User: The target is a DUF982 domain-containing protein from Mesorhizobium.

Target sequence: MQNPKFTQPVSVRAGTQDLETVITDVYECSSFLLRKWPGKRGPSHRAALQACHDASANKKPISSVRRAFALAAREAGILVGQ

Starting antibody Fv, with each chain numbered sequentially: VH: QVQLVQSGAEVKKPGSSVKVSCKASGGNLRSYEISWVRQAPGQGLEWMGWIYTYVSIKNYAQKFQGRVIITADESSNTAYMELNSLKSEDTAVYYCAKRYVYDYDSTDYDDYDDFGIWGQGTMVTVSS VL: DIVLTQTPLSLPVSLGDQASISCRSSQSLLSSDGSNELHWYLQKPGQSPKLLIYKASNRASGVPDRFSGSGSGTDFTLKISRVEAEDLGVYFCSQDVSMRTMTFGAGTKLELK

Backbone model:
């Protein structure tokens, strides 16, 4: 199965270019957490990455990844909307 | 010193499959993004797909979607690329390459690298 | 989707020459973090590719300072200030701006006249 999409994407704004990044699935979520995360990688970041791992192993629903990521993004101050 | 050591050369018939291994030494595969890239004789580099081993999440080039399977086995510290339904145009050297991504059990999470470590390559010949 | 066009495809040089290789992208390679996701590799005959430059302008570890990368958005350049024999081989640019897929340019062969 390919990486199924979130029912609703998550938008973040993290760079000095004031650019919006739209996260639409677990793969994009993992990529952003691993390669593009701004600043401190605290407990919410770890929880979001764990959710990505658990979803890839079919142990957690895709929606749990979206929730964990949005929470981490809000705590990091990069969440757009919601 | 991190190294990627690939399995040996293979000669295959059209319609069969090949599974190339890529064993990491001097480092932990879990920390890596592993990419598979091939090069037909006299040709350029062609990206096939990659895996974020930490989360076991993968993506494939559209051309190979449905024919390629990329996996990783943390217990053997080895990544694999399987290519099915082989054709003569699949004759190529197949490379694995890694970049360090992240491991929460390590303070070494520097994200300045790109694919800086490559395996030695595996020649796969598909003879008609 | 993103096409990288390298020019020239073959670059004959004498040792000591300055060399310049262009990589042009069909789409901007500027990432949300402000970096350009354009990378350069050298492949010597019979060897695996080796990373030279990452994110347009950063030299990889152990790469001599005669190598430099520049450019932004869609137009990128690799320069070698004084070509040495160990620099001969094929140069590839690559991109992964989407963080989903990667593409390579067709390559530029740096060879002796």
């Amino acid at each position: 199965m390919q990486n199924p999409k979130f029912t609703q994407p998550v938008s973040v704004r993290a760079g000095t270019q004031d650019l919006e990044t739209v996260i639409t699935d677990v793969y994009e979520c993992s990529s952003f957490l691993l390669r593009k995360w701004p600043g401190k990688r605290g407990p919410s970041h770890r929880a979001a990455l764990q959710a990505c791992h658990d979803a890839s192993a079919n142990k957690k629903p895709i929606s749990s990844v979206r929730r964990a990521f949005a929470l981490a993004a809000r705590e990091a101050g990069i969440l757009v909307g919601q | 010193q991190v190294q990627l050591v690939q399995s040996g050369a293979e000669v295959k018939k059209p319609g069969s499959s090949v599974k190339v291994s890529c064993k990491a030494s001097g480092g932990n595969l879990r920390s890596y993004e592993i990419s598979w890239v091939r090069q037909a004789p006299g040709q350029g580099l062609e990206w096939m797909g990659w895996i974020y081993t930490y989360v076991s999440i993968k993506n494939y080039a559209q051309k190979f979607q449905g024919r390629v399977i990329i996996t990783a086995d943390e217990s053997s510290n080895t990544a694999y690329m399987e290519l099915n339904s082989l054709k003569s145009e699949d004759t190529a050297v197949y490379y694995c390459a890694k970049r360090y991504v992240y491991d929460y059990d390590s303070t070494d999470y520097d994200d300045y690298d790109d694919f800086g470590i490559w395996g030695q390559g595996t020649m796969v010949t598909v003879s008609s | 989707d993103i096409v990288l066009t390298q020019t020239p495809l073959s670059l004959p040089v004498s040792l000591g020459d300055q060399a310049s290789i262009s990589c042009r992208s069909s789409q901007s390679l500027l990432s949300s973090d402000g970096s350009n996701e354009l990378h350069w590799y050298l492949q010597k005959p019979g060897q695996s590719p080796k990373l030279l430059i990452y994110k347009a302008s950063n030299r990889a570890s152990g790469v001599p300072d005669r190598f430099s990368g520049s450019g932004s958005g869609t137009d990128f350049t690799l320069k070698i200030s004084r070509v040495e024999a160990e620099d001969l081989g094929v140069y590839f640019c690559s991109q992964d701006v989407s963080m989903r897929t990667m593409t390579f340019g067709a390559g530029t062969k740096l060879e002796l006249k």

Model: Every structure and outcome here is a computed prediction, not a measurement.

User: How does a candidate with heavy-chain R99E, heavy-chain Y109Q and light-chain R100I fare?

Model: It scores far below the starting design, which remains the incumbent. Originally, heavy-chain R99 sits near the like-charged target R35, heavy-chain Y109 grazes target R41, and light-chain R100 forms salt bridges with target D25 and E28. Isoleucine cannot make those bridges, but the candidate has no reliable pose and no substitution can be singled out.

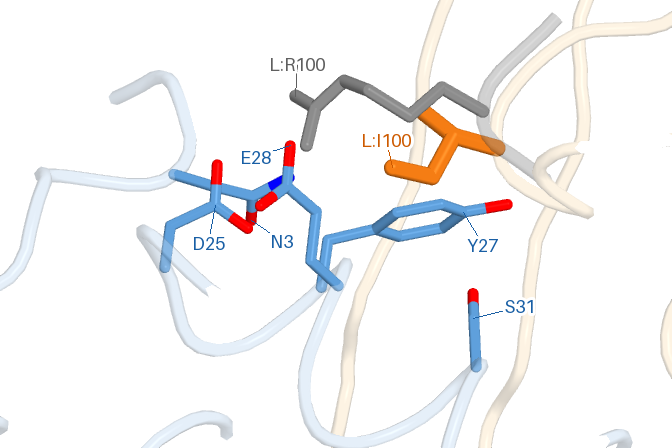
Light-chain R100I overlaid on the starting pose near target D25, Y27 and E28, with the old side chain gray, the new one orange and target residues blue. In every panel, a dashed line is a polar contact in that particular model; some don't hold up in repeat predictions, and the text doesn't count them.

User: What about light-chain M99Q?

Model: It scores about level with the incumbent and is not kept. This CDR-L3 methionine lies against target S31, R35 and K36. Glutamine loses S31 but keeps the K36 contact and a backbone hydrogen bond to target Y27, and it hydrogen-bonds to R35. A flexible polar chain of similar length seems an even trade.

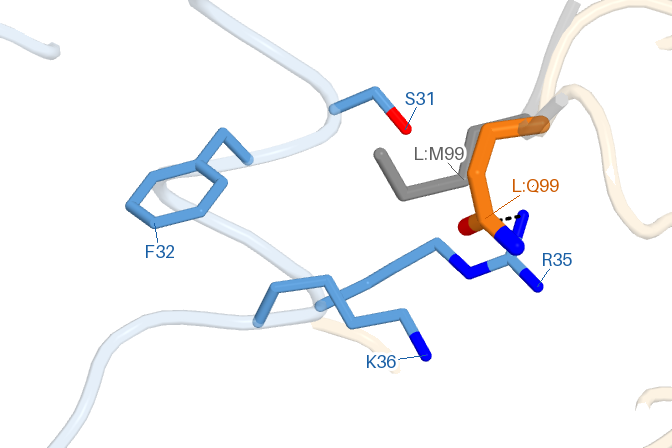
Light-chain M99Q beside target S31, R35 and K36.

User: And light-chain V97K?

Model: This scores above the incumbent and replaces it. Neither valine nor lysine at this CDR-L3 position touches the target consistently, so any effect is probably indirect. Heavy-chain R99 and V101 gain contact with target R35, and the backbone hydrogen bond from heavy-chain V55 moves from target S56 to H53.

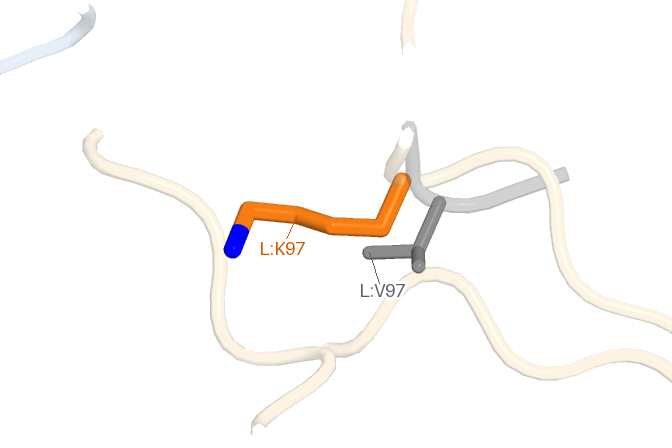
Light-chain V97K, with no target residue close enough to draw.

User: What happens with heavy-chain V101L plus light-chain D96Q and M99F?

Model: The trio scores far below the incumbent. There, heavy-chain V101 rests on target L34 and R35, light-chain D96 forms a salt bridge with R35, and light-chain M99 now nestles among target T21, I23, E28, S31 and F32. Lost charge or added bulk could be responsible, but no dependable pose emerges to tell them apart.

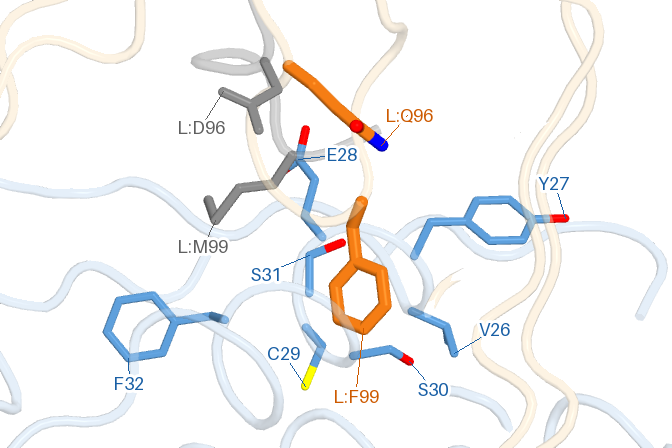
Light-chain M99F and D96Q overlaid on the incumbent's pose near target Y27, E28, S31 and F32.

User: How does heavy-chain Y102G do?

Model: It scores far below the incumbent. This CDR-H3 tyrosine leans on target L34 and R41, and its backbone hydrogen-bonds to that of L34. Glycine removes the ring and may loosen the loop, which could explain why the prediction settles on no pose.

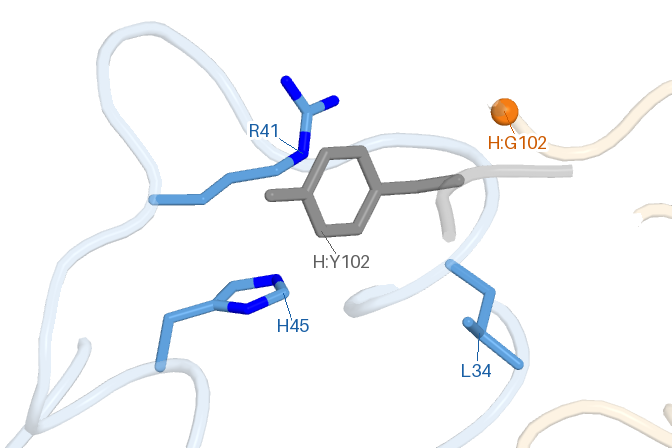
Heavy-chain Y102G overlaid on the incumbent's pose near target L34, R41 and H45.

User: Suppose heavy-chain Y102D and Y104S come with light-chain E37R?

Model: Together they score far below the incumbent, with no trustworthy pose. The heavy-chain rings that met target L34, R41 and R46 are gone, and a positive charge replaces light-chain E37, a salt-bridge partner of target K36. Any of these could matter.

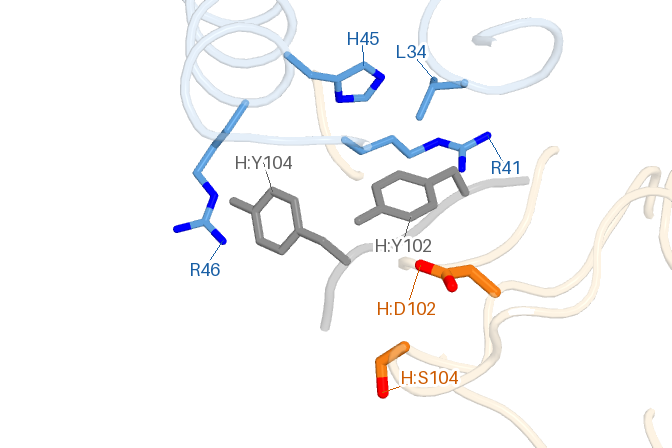
Heavy-chain Y104S and Y102D overlaid on the incumbent's pose near target L34, R41 and R46.

User: What does light-chain M99V do?

Model: It scores below the incumbent. Valine still touches target E28 and S31, but loses methionine's contacts with target T21, I23 and F32 and the backbone hydrogen bond to S31. The short, branched side chain probably lacks the reach.

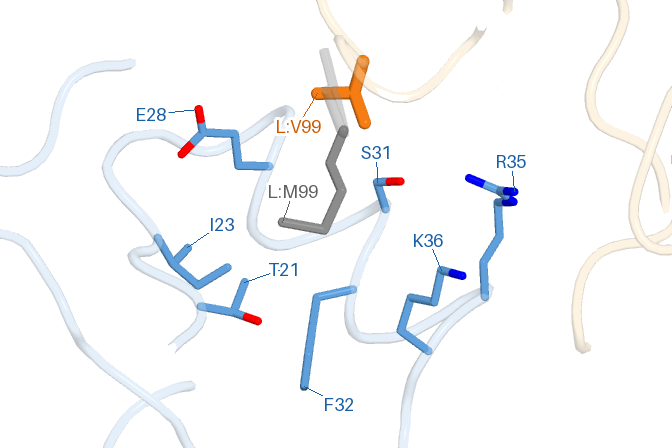
Light-chain M99V among target T21, I23, E28, S31 and F32.

User: And light-chain R100Y?

Model: Alone, it scores far below the incumbent, and its placement is uncertain. The CDR-L3 arginine forms a salt bridge with target D25 and lies along target Y27 and E28. Tyrosine offers no positive charge, which this acidic patch appears to favor.

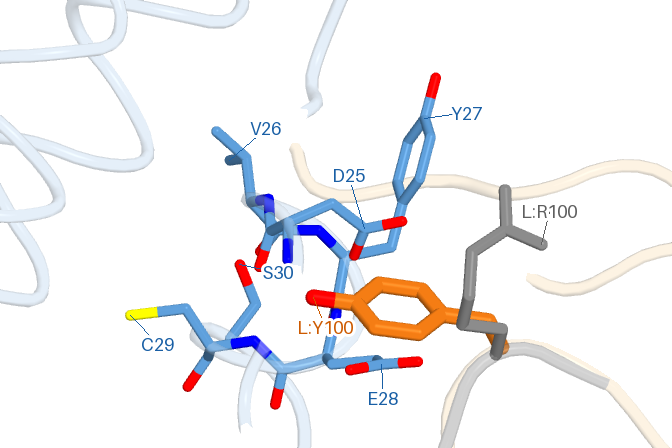
Light-chain R100Y overlaid on the incumbent's pose near target D25, Y27 and E28.

User: Where does light-chain E37Y land?

Model: It scores far below the incumbent. The CDR-L1 glutamate pairs with target K36, whereas the tyrosine candidate yields no credible pose. Like the earlier arginine, tyrosine removes the negative charge and adds bulk, and either may be costly.

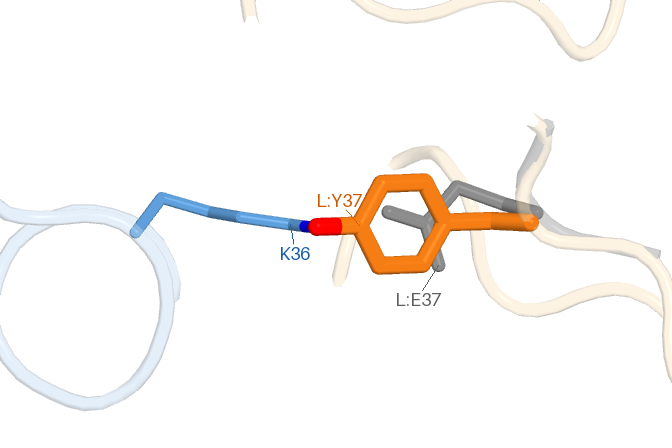
Light-chain E37Y overlaid on the incumbent's pose beside target K36.

User: How about heavy-chain Y102I?

Model: That candidate scores below the incumbent. Isoleucine keeps contact with target R41 but loses target L34, including the backbone hydrogen bond. Hydrophobicity alone apparently cannot replace the broad ring.

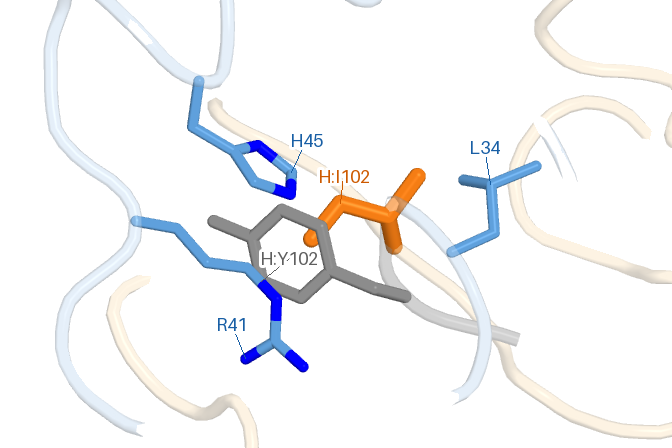
Heavy-chain Y102I near target L34, R41 and H45.

User: And heavy-chain Y102T?

Model: Threonine scores far below the incumbent. It touches target L34 but gives up target R41 and the backbone hydrogen bond. Neither branched replacement spans both target residues, suggesting that size and shape matter here.

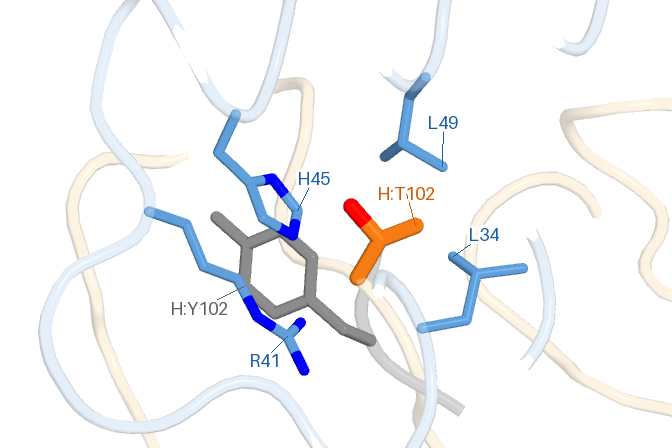
Heavy-chain Y102T near target L34, R41 and L49.

User: What comes of light-chain M99Y?

Model: It scores far below the incumbent and cannot be placed reliably. A rigid ring may not fit where methionine threads between target I23, S31 and F32. That reading also suits the phenylalanine candidate, while flexible glutamine was tolerated in the starting design.

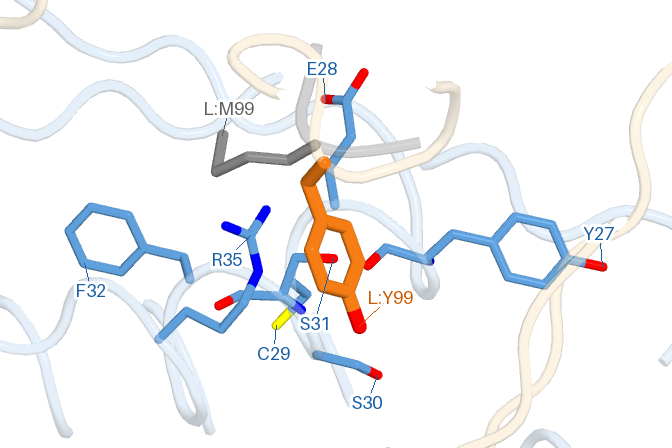
Light-chain M99Y overlaid on the incumbent's pose near target E28, S31 and F32.

User: What about heavy-chain V55L and Y102W with light-chain G34L?

Model: The combination scores far below the incumbent. Heavy-chain L55 adds contact with target Q50, heavy-chain W102 adds target H45, and light-chain L34 meets target L19 where glycine only skimmed target Q17. However, the pose shifts, and CDR-H2 loses contacts with target Y27, S30 and S31. The extra bulk may displace the antibody, though no single substitution can be blamed.

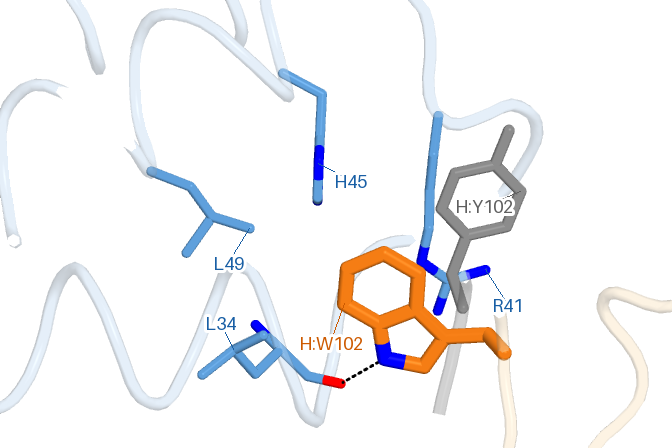
Heavy-chain Y102W near target L34, R41 and H45, with the old binder overlaid on the new pose.

User: How do heavy-chain K58P, Y104F and T107E fare?

Model: They score above the incumbent, and all three are carried forward. Heavy-chain T107 had no lasting contact, whereas E107 lies against target R41 and G42 and makes a backbone-to-backbone hydrogen bond with R41. Heavy-chain F104 trades tyrosine's packing against target R46 for a backbone hydrogen bond to it. Heavy-chain P58, like the lysine, only brushes the target.

The pose shifts, with heavy-chain Y54 gaining a hydrogen bond to target Q50. A better-seated CDR-H3 is a plausible explanation, but the credit belongs to the set.

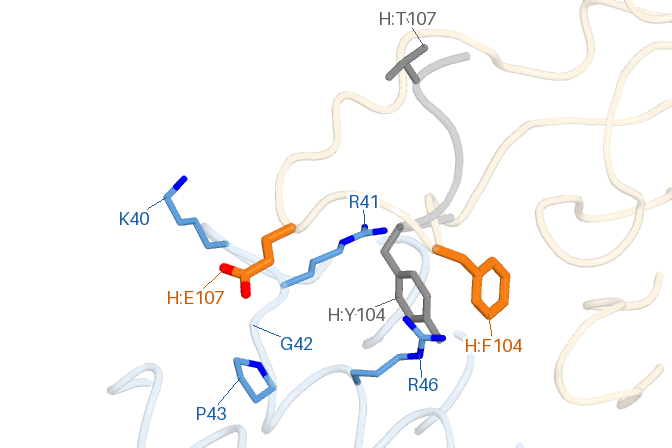
Heavy-chain Y104F and T107E near target R41, G42 and R46.

User: And heavy-chain E33S and Y109S with light-chain S32M?

Model: This set scores below the new incumbent. Heavy-chain position 33 loses a faint contact with target R35, while heavy-chain S109 still touches target R41. Light-chain M32 adds contacts with target R13, A14 and F32 but drops serine's backbone hydrogen bond with target Q17. Light-chain S31 also loses its hydrogen bond to target K36. The lost bonds may outweigh the added packing, though the substitutions cannot be separated.

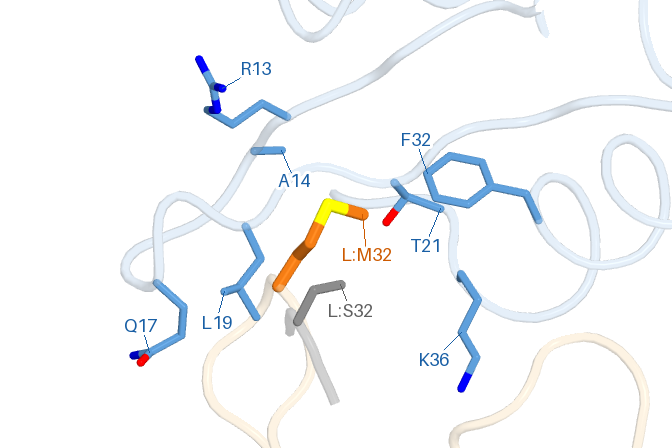
Light-chain S32M near target R13, A14, Q17 and F32.

User: What does heavy-chain Y102G do on this incumbent?

Model: It scores below the incumbent, a smaller drop than before. Tyrosine now contacts target L34, R41, H45, R46 and L49, while glycine merely grazes R41. Heavy-chain F104 picks up target L49, perhaps compensating in part, but light-chain D33 loses its salt bridge with target K36.

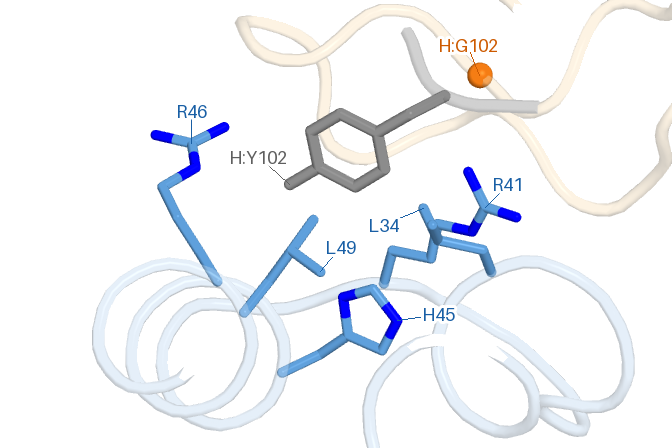
Heavy-chain Y102G near target L34, R41, H45, R46 and L49.

User: Which design is best overall, and what does this target want?

Model: The best combines light-chain V97K with heavy-chain K58P, Y104F and T107E. It scores above the start and has a confidently predicted interface.

Its sequence: VH: QVQLVQSGAEVKKPGSSVKVSCKASGGNLRSYEISWVRQAPGQGLEWMGWIYTYVSIPNYAQKFQGRVIITADESSNTAYMELNSLKSEDTAVYYCAKRYVYDFDSEDYDDYDDFGIWGQGTMVTVSS VL: DIVLTQTPLSLPVSLGDQASISCRSSQSLLSSDGSNELHWYLQKPGQSPKLLIYKASNRASGVPDRFSGSGSGTDFTLKISRVEAEDLGVYFCSQDKSMRTMTFGAGTKLELK

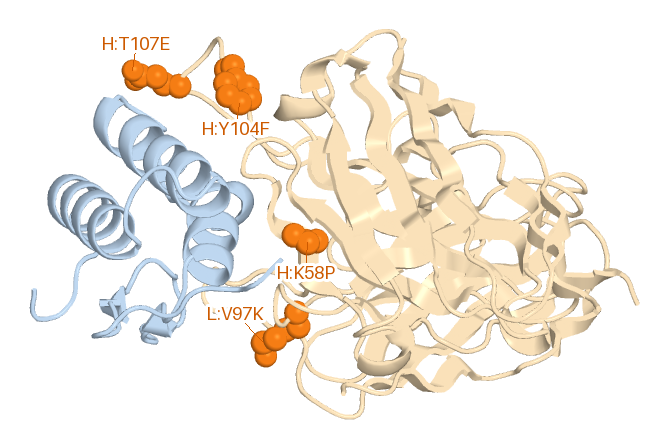
The final complex, with the target pale blue, the binder pale orange and side chains that differ from the start as orange spheres.

The predictions favor tyrosine at heavy-chain 102, spanning target L34 and R41, and a flexible, unbranched side chain at light-chain 99. They also favor complementary charges: arginine at light-chain 100 for target D25 and E28, and glutamate at light-chain 37 for target K36. Light-chain D33 and D96 and heavy-chain D108 form further salt bridges with target K36, R35 and K40, respectively, though none is tested alone.

Aromatic and aliphatic CDR-H2 residues, heavy-chain W50, Y52, Y54, V55 and I57, cover the target helices around Y27, L34, L49 and H53. Their role is inferred mainly from contacts. The predictions also favor keeping light-chain K97 and the three heavy-chain substitutions as a group.

They argue against small or branched residues at heavy-chain 102, rings or valine at light-chain 99, and tyrosine in place of the charges at light-chain 37 and 100. Added bulk that makes new local contacts is no guarantee of stronger predicted binding.